Student: The target is an acyl carrier protein from an unclassified Streptomyces: MSADTTTRIETEVLGFVKERTGLELGAADDLFATGAVTSLFAMHLVTHVEQTYGVSVTGSLLKLDNFRSASAVAALVTTLRQEP

The starting binder is an antibody Fv: VH: DVQLQESGPSLVKPSQTLSLTCSVTGDSITSDEWSWIRKFPGNRLEYMGFVSINGYTSYNPSLKSRISITRDTSKNQYYLDLNSVTTEDTATYYCANNFLGYWGQGTLVTVSA VL: DIVLTQSPATLSVTPGNSVSLSCRASQSIDIFLHWYQQKSHESPRLLIKYASRRVSGIPSRFSGSGSGTDFTLSINSVETEDFGMYFCQQVDEDLVTFGGGTKLEIK

Predicted complex (target, then binder):
Amino acid sequence: MSADTTTRIETEVLGFVKERTGLELGAADDLFATGAVTSLFAMHLVTHVEQTYGVSVTGSLLKLDNFRSASAVAALVTTLRQEP
Amino acid sequence: DVQLQESGPSLVKPSQTLSLTCSVTGDSITSDEWSWIRKFPGNRLEYMGFVSINGYTSYNPSLKSRISITRDTSKNQYYLDLNSVTTEDTATYYCANNFLGYWGQGTLVTVSA
Amino acid sequence: DIVLTQSPATLSVTPGNSVSLSCRASQSIDIFLHWYQQKSHESPRLLIKYASRRVSGIPSRFSGSGSGTDFTLSINSVETEDFGMYFCQQVDEDLVTFGGGTKLEIK
């Protein structure tokens, strides 16, 4: 996945975060660092990512570490699109 | 596989503090949020609160003045303290992880004189 | 607080028959509803996440449907190990809440 595609995913995720929480974060910033974002938000982020990118997050990939930052989400999406 | 096990006293006197431990195996407690949930006689479930991945806490407003949830990452354990208990706090207490939805076996705590 | 109302409170069924359990939310929770099973003397077991996503290892006779305020757990061809309590849980808002449960029992 190109660097342009990764940046577009990160930007879209950061937009979702800002819309829902008001936080303005960088792509590598930990969503959970302030306590304003919890696993309930992560549950919403999972469904948003699946719908937006046409992927299914299952098994061992369904863990909070994969949703801790916009960059983590972009890496997860990249992984899921490369799986057969 | 994540496993959770509650431990602590089964009998607590009114006005005392109810203290429980949840021991977690199969994953680090820094990888999810960890909650306490109780089931009253009559099967009503109440979500009590949780400790977040970074150590912040969130509590059910009805308990906020009495509840404390803490963790010890070196022991892979987290804890419930519920102050000033009454007989209405008699329940089965469960620890659980928030995101994955695994629960412990539960421990019955009776509050009685 | 979001109130979840489960019905019926008790459902009697002969093994082999199919049943549906209802959970209704006091306001829209989109798809952010989970279903749990709890048998006597056991911990709750997560069956369905996000209204319709069966958890790995859960038999295909369990299925979930619905969105918004009305949700259904269906059990096709009930087996004897399915008897017990069933709870819905909303995870849309910060204060997580549960339904009052439906007891599934042998007729």

Where do they meet?

Tutor: VH faces the target's Phe32 loop, Ser39 and the stretch from Leu62 to Arg68. VL lies along the helix bearing Met43, His44, Thr47 and Glu50. Numbering runs sequentially along each chain, without an antibody scheme. All structures and binding outcomes here are computed, not measured.

Student: VL Arg53, in CDR-L2, forms a salt bridge with the target's Glu50. Does Arg53→Gln improve predicted binding?

Tutor: No, it makes it worse. Glutamine only grazes Glu50, and losing the charge pairing probably explains the drop.

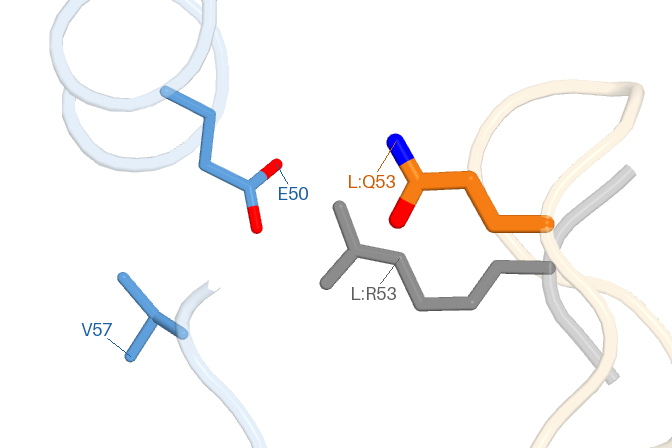
VL Arg53→Gln near target Glu50 and Val57, with the old side chain gray, the new one orange and target residues blue. Throughout, dashed lines are the polar contacts of just the one model drawn; a bond that most other predictions lack is treated as absent in the text.

Student: In VH, Glu33 hydrogen-bonds to target Ser39, Ile53 touches Phe32, Leu64 and Arg68, Asn54 bonds to Phe32 and Arg68, and Phe99 lies against Met43, Leu64 and their neighbors. Do Glu33→Tyr, Ile53→Leu, Asn54→Met and Phe99→His together leave binding intact?

Tutor: No, they badly impair predicted binding, and no reliable pose emerges. Disrupted hydrogen bonds or a polar histidine on a greasy patch could be responsible, but the effects cannot be separated.

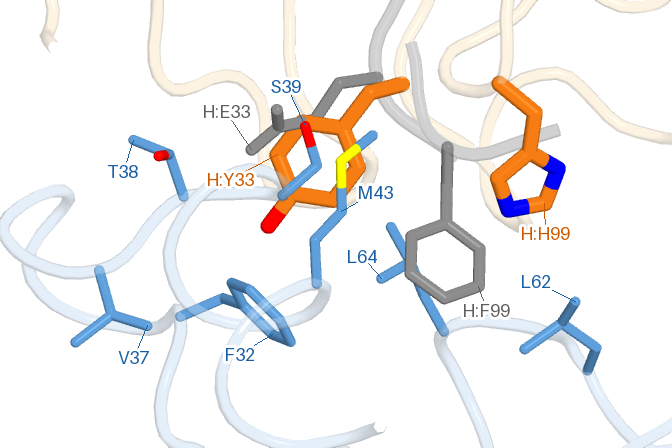
VH Phe99→His and Glu33→Tyr, overlaid on the earlier pose, near target Thr38, Ser39, Met43 and Leu64.

Student: VL Phe32, in CDR-L1, rests on target His44 and Thr47. Should I expect Phe32→Thr to leave binding intact, or change it?

Tutor: Expect a large change for the worse. The complex has no dependable placement, perhaps because threonine is too small to cover the helix as the ring does.

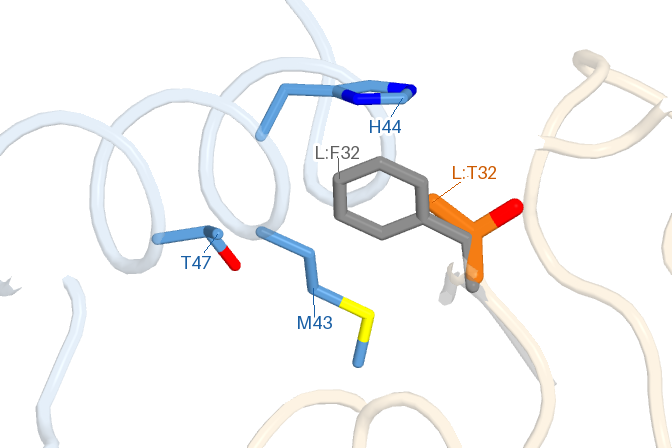
VL Phe32→Thr near target Met43, His44 and Thr47.

Student: Take VH Glu33→Trp with VL Phe32→Gln, at the residues touching target Ser39 and His44 respectively. Does this variant retain less affinity than the best design so far?

Tutor: Yes, far less by prediction, and its pose is uncertain. It gives up both a hydrogen-bonding carboxylate and an aromatic surface, and either loss might suffice.

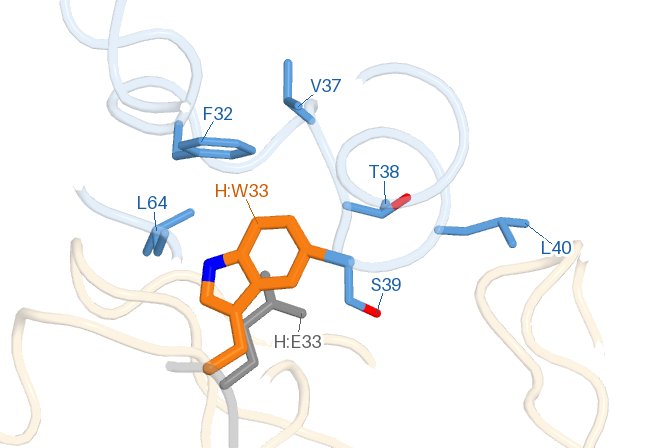
VH Glu33→Trp near target Thr38, Ser39 and Leu40.

Student: VH Phe99 and VL Phe32 sit against the target's Met43 patch and His44 respectively. Is the pair Phe99→Tyr and Phe32→Tyr an upgrade?

Tutor: No, a steep predicted downgrade, with no trustworthy pose. Both rings remain, so an added hydroxyl may lack room or a partner, though at which position is unclear.

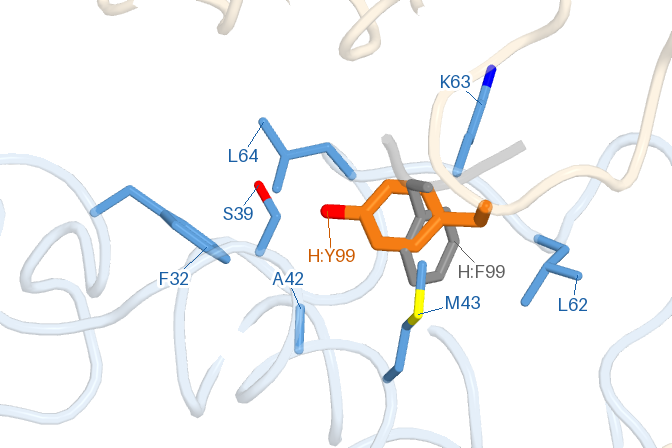
VH Phe99→Tyr near target Ala42, Met43, Leu62 and Leu64.

Student: In CDR-H3, VH Asn98 hydrogen-bonds to target Ser39, while Phe99 spreads from Ser39 and Met43 to Leu64. How do Asn98→Leu and Phe99→Leu compare with the best design so far?

Tutor: Together they probably outperform it, and both carry forward. Leu98 just brushes Met43, and Leu99 settles on Leu62, Lys63 and Leu64. VH Ser31 gains a backbone hydrogen bond with target Asp65, VH Asp32 reaches Lys63, and VH Leu100 meets Leu62. The smaller side chain at 99 may let VH sit closer to this stretch, but neither mutation is tested alone.

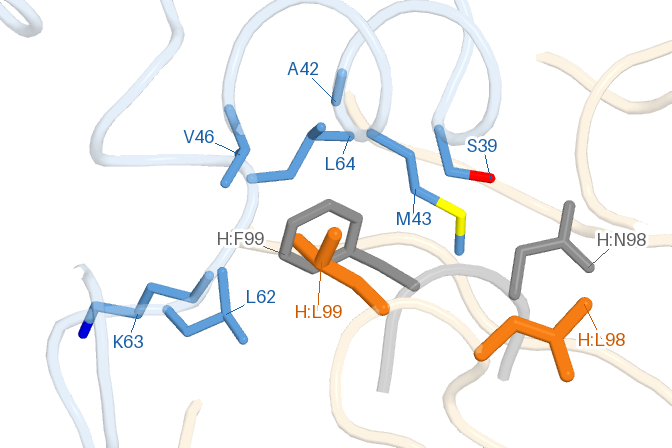
VH Phe99→Leu and Asn98→Leu near target Ser39, Met43, Leu62 and Leu64.

Student: Now VH Asp32 touches target Lys63 and Leu64, VH Glu33 bonds to Ser39, VH Phe50 has no steady partner, and VL His34 skims Met43. Do VH Asp32→Trp, Glu33→Tyr and Phe50→Gln, plus VL His34→Met, improve binding?

Tutor: No, predicted binding gets worse. Trp32 reaches target Phe32, Ala42 and Phe67, Tyr33 bonds to the Val37 backbone, Gln50 bonds to Ser39, and Met34 still skims Met43. However, VH loses its hydrogen bonds to Asp65 and Arg68, so the bulky rings may gain contact by displacing other interactions.

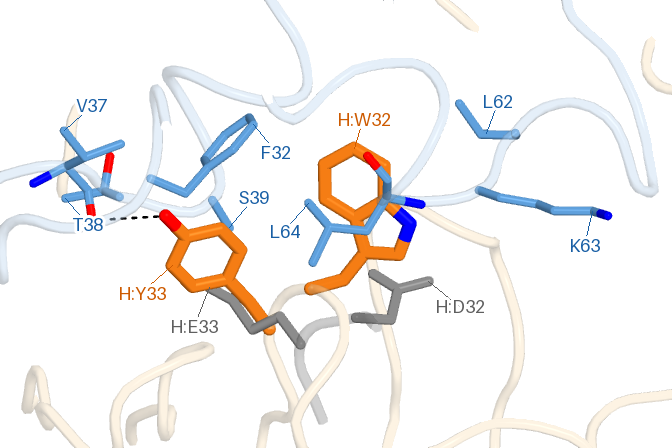
VH Asp32→Trp and Glu33→Tyr near target Phe32, Val37, Ser39 and Leu64.

Student: VH Ser31, in CDR-H1, has that backbone bond with target Asp65. Does Ser31→Tyr leave binding intact?

Tutor: No, it is predicted to impair it. The bond survives and the ring adds packing against Asp65 and Arg68, so the contacts don't explain the decline.

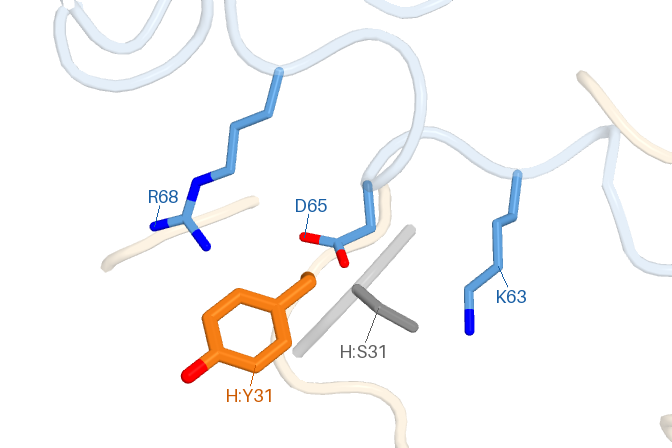
VH Ser31→Tyr near target Lys63, Asp65 and Arg68.

Student: In VH, Ser31 bonds to target Asp65, Asp32 touches Lys63 and Leu64, Asn54 bonds to Phe32 and Arg68, and Leu100 meets Leu62. Should I expect Ser31→Tyr, Asp32→Tyr, Asn54→Pro and Leu100→Ile to change binding?

Tutor: Yes, expect it to be much worse, with no settled pose. Proline cannot replace asparagine's side-chain hydrogen bonds and may distort CDR-H2, but it is only one suspect.

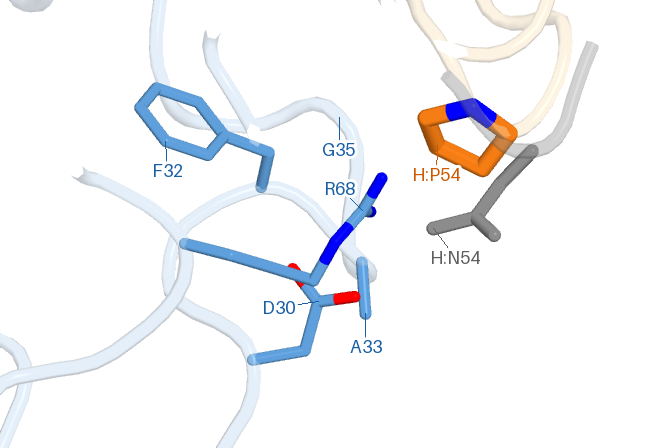
VH Asn54→Pro near target Phe32, Ala33 and Arg68.

Student: VL Asp92, in CDR-L3, hydrogen-bonds to target His44. Does the Asp92→Tyr variant retain less affinity than the best design so far?

Tutor: Yes, less in the prediction. Tyrosine makes only glancing contact with Leu40 and His44. The VL Val91 backbone picks up a bond to His44, and VL Asp94 one to Thr38, but these apparently don't replace a compact carboxylate beside the histidine.

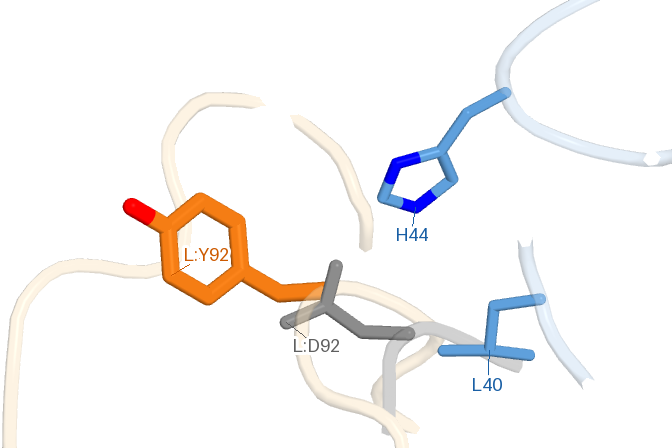
VL Asp92→Tyr near target Leu40 and His44.

Student: VH Ile53 lies among target Phe32, Leu64, Asp65 and Arg68, and VH Leu99 covers Leu62 to Leu64. VL Ile31 grazes Thr47, and VL Tyr50 rests on Met43. Is combining VH Ile53→Val and Leu99→Asp with VL Ile31→Arg and Tyr50→Arg an upgrade?

Tutor: No, a severe computed downgrade, without a credible pose. Putting charges against largely nonpolar surface is a plausible cause, though no single mutation can be blamed.

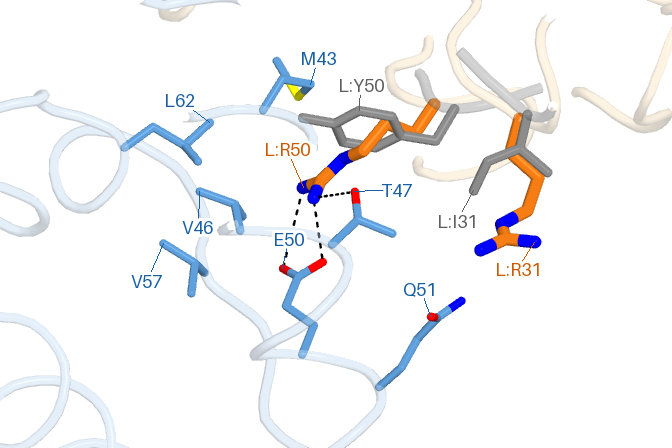
VL Tyr50→Arg and Ile31→Arg near target Met43, Val46, Thr47 and Glu50.

Student: Consider VH Ser31→Tyr, Ile53→Val and Leu100→Ser with VL Asp94→Gln. Ser31 bonds to target Asp65, Ile53 spans Phe32 to Arg68, Leu100 touches Leu62, and Asp94 skims Leu40. How does this compare with the best design so far?

Tutor: It probably outperforms it, and all four carry forward. Tyr31 keeps the backbone bond and lies against target Phe32, Asp65 and Arg68, while Val53 touches only Phe32. Ser100 and Gln94 make little contact, and VH Asn54 loses its bond to Arg68. Since Tyr31 alone fares worse, the smaller valine may be making room for its ring, although that pairing is not isolated.

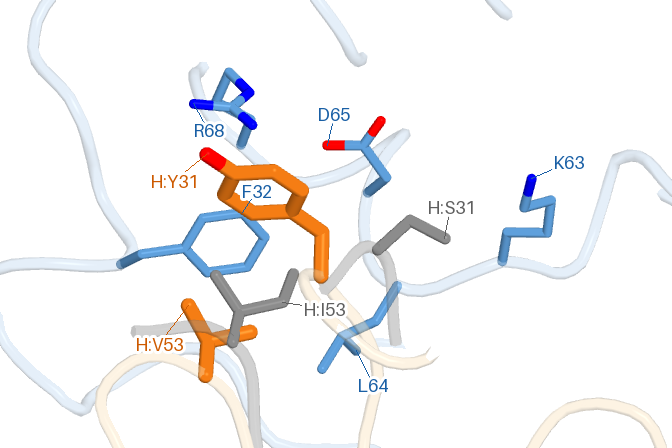
VH Ser31→Tyr and Ile53→Val near target Phe32, Leu64, Asp65 and Arg68.

Student: VH Val53 now touches target Phe32, and VL His34 barely reaches Met43. Do VH Val53→Ile and VL His34→Trp improve binding?

Tutor: No, they make predicted binding far worse. Ile53 regains Leu64 and Trp34 presses on Met43, so the contacts alone don't account for it. Isoleucine might crowd VH Tyr31, or tryptophan might strain the junction of VH and VL.

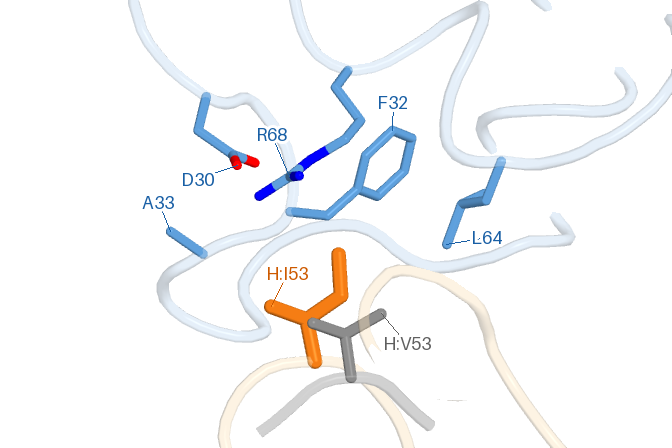
VH Val53→Ile near target Phe32, Ala33, Leu64 and Arg68.

Student: VH Glu33 hydrogen-bonds to both the backbone and side chain of target Ser39. Does Glu33→Leu leave binding intact?

Tutor: No, it sharply impairs modelled binding, and the pose becomes unreliable. Leucine's side chain cannot make those bonds, which suggests that glutamate anchors this end of the helix. Tyrosine and tryptophan here also appear only in variants that fare worse.

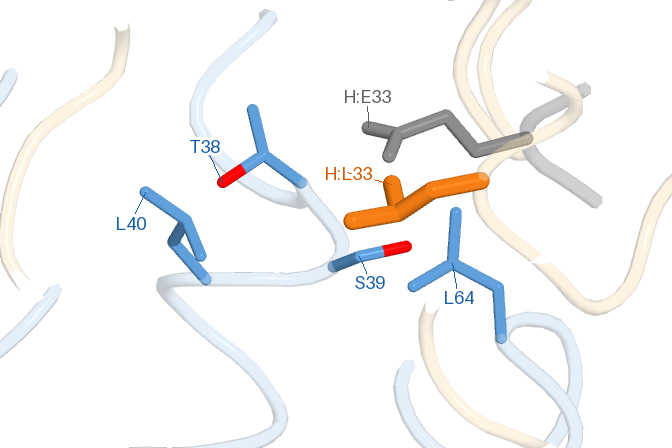
VH Glu33→Leu, overlaid on the earlier pose, near target Thr38, Ser39 and Leu40.

Student: VL Tyr50, in CDR-L2, rests on target Met43. Should I expect Tyr50→Phe to leave binding intact, or change it?

Tutor: Expect a change for the better, and it is kept. Phe50 covers Met43, Val46 and Thr47, while VL Phe32 gains Met43 and VL Arg53 gains Thr47. Dropping the hydroxyl likely lets the ring fit more snugly against this mostly nonpolar face.

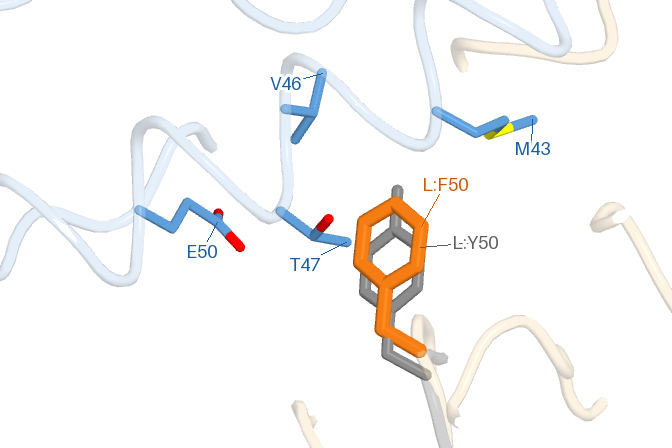
VL Tyr50→Phe near target Met43, Val46, Thr47 and Glu50.

Student: Which design is best overall?

Tutor: That last one, which is predicted to bind far better than the start, with a confidently modelled interface. It carries VH Tyr31, Val53, Leu98, Leu99 and Ser100, and VL Phe50 and Gln94.

Its sequence is: VH: DVQLQESGPSLVKPSQTLSLTCSVTGDSITYDEWSWIRKFPGNRLEYMGFVSVNGYTSYNPSLKSRISITRDTSKNQYYLDLNSVTTEDTATYYCANLLSGYWGQGTLVTVSA VL: DIVLTQSPATLSVTPGNSVSLSCRASQSIDIFLHWYQQKSHESPRLLIKFASRRVSGIPSRFSGSGSGTDFTLSINSVETEDFGMYFCQQVDEQLVTFGGGTKLEIK

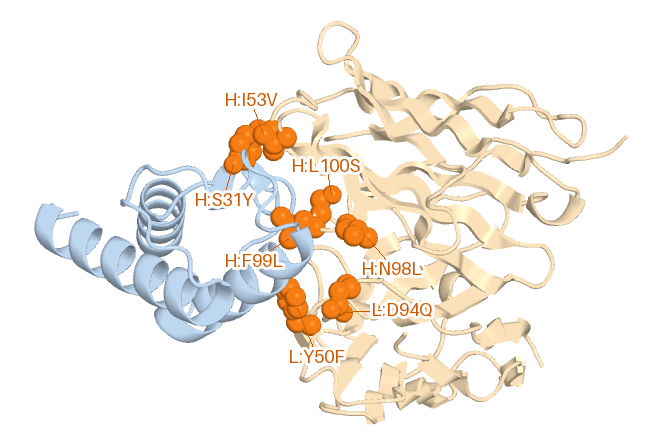
The whole final complex, with the target pale blue, the binder pale orange and side chains that differ from the start as orange spheres.

Student: So what does this target want from a binder?

Tutor: The predictions favor a nonpolar center, with phenylalanines at VL 32 and 50 against the Met43 helix and leucine at VH 99 reaching from Met43 to Leu64. Around it they favor matched polar partners: VH Glu33 for Ser39, VL Asp92 for His44 and VL Arg53 for Glu50. In the final model, VL Lys49 also pairs with Glu50, and VH Asp27 with Lys63. Near target Phe32 and Arg68, VH Tyr31 is favored only in a combination that includes the small Val53.

They argue against removing those tested polar partners or shrinking VL Phe32. Less directly, they disfavor new charges or hydroxyls in the nonpolar center, and added bulk that makes more contact without a better fit.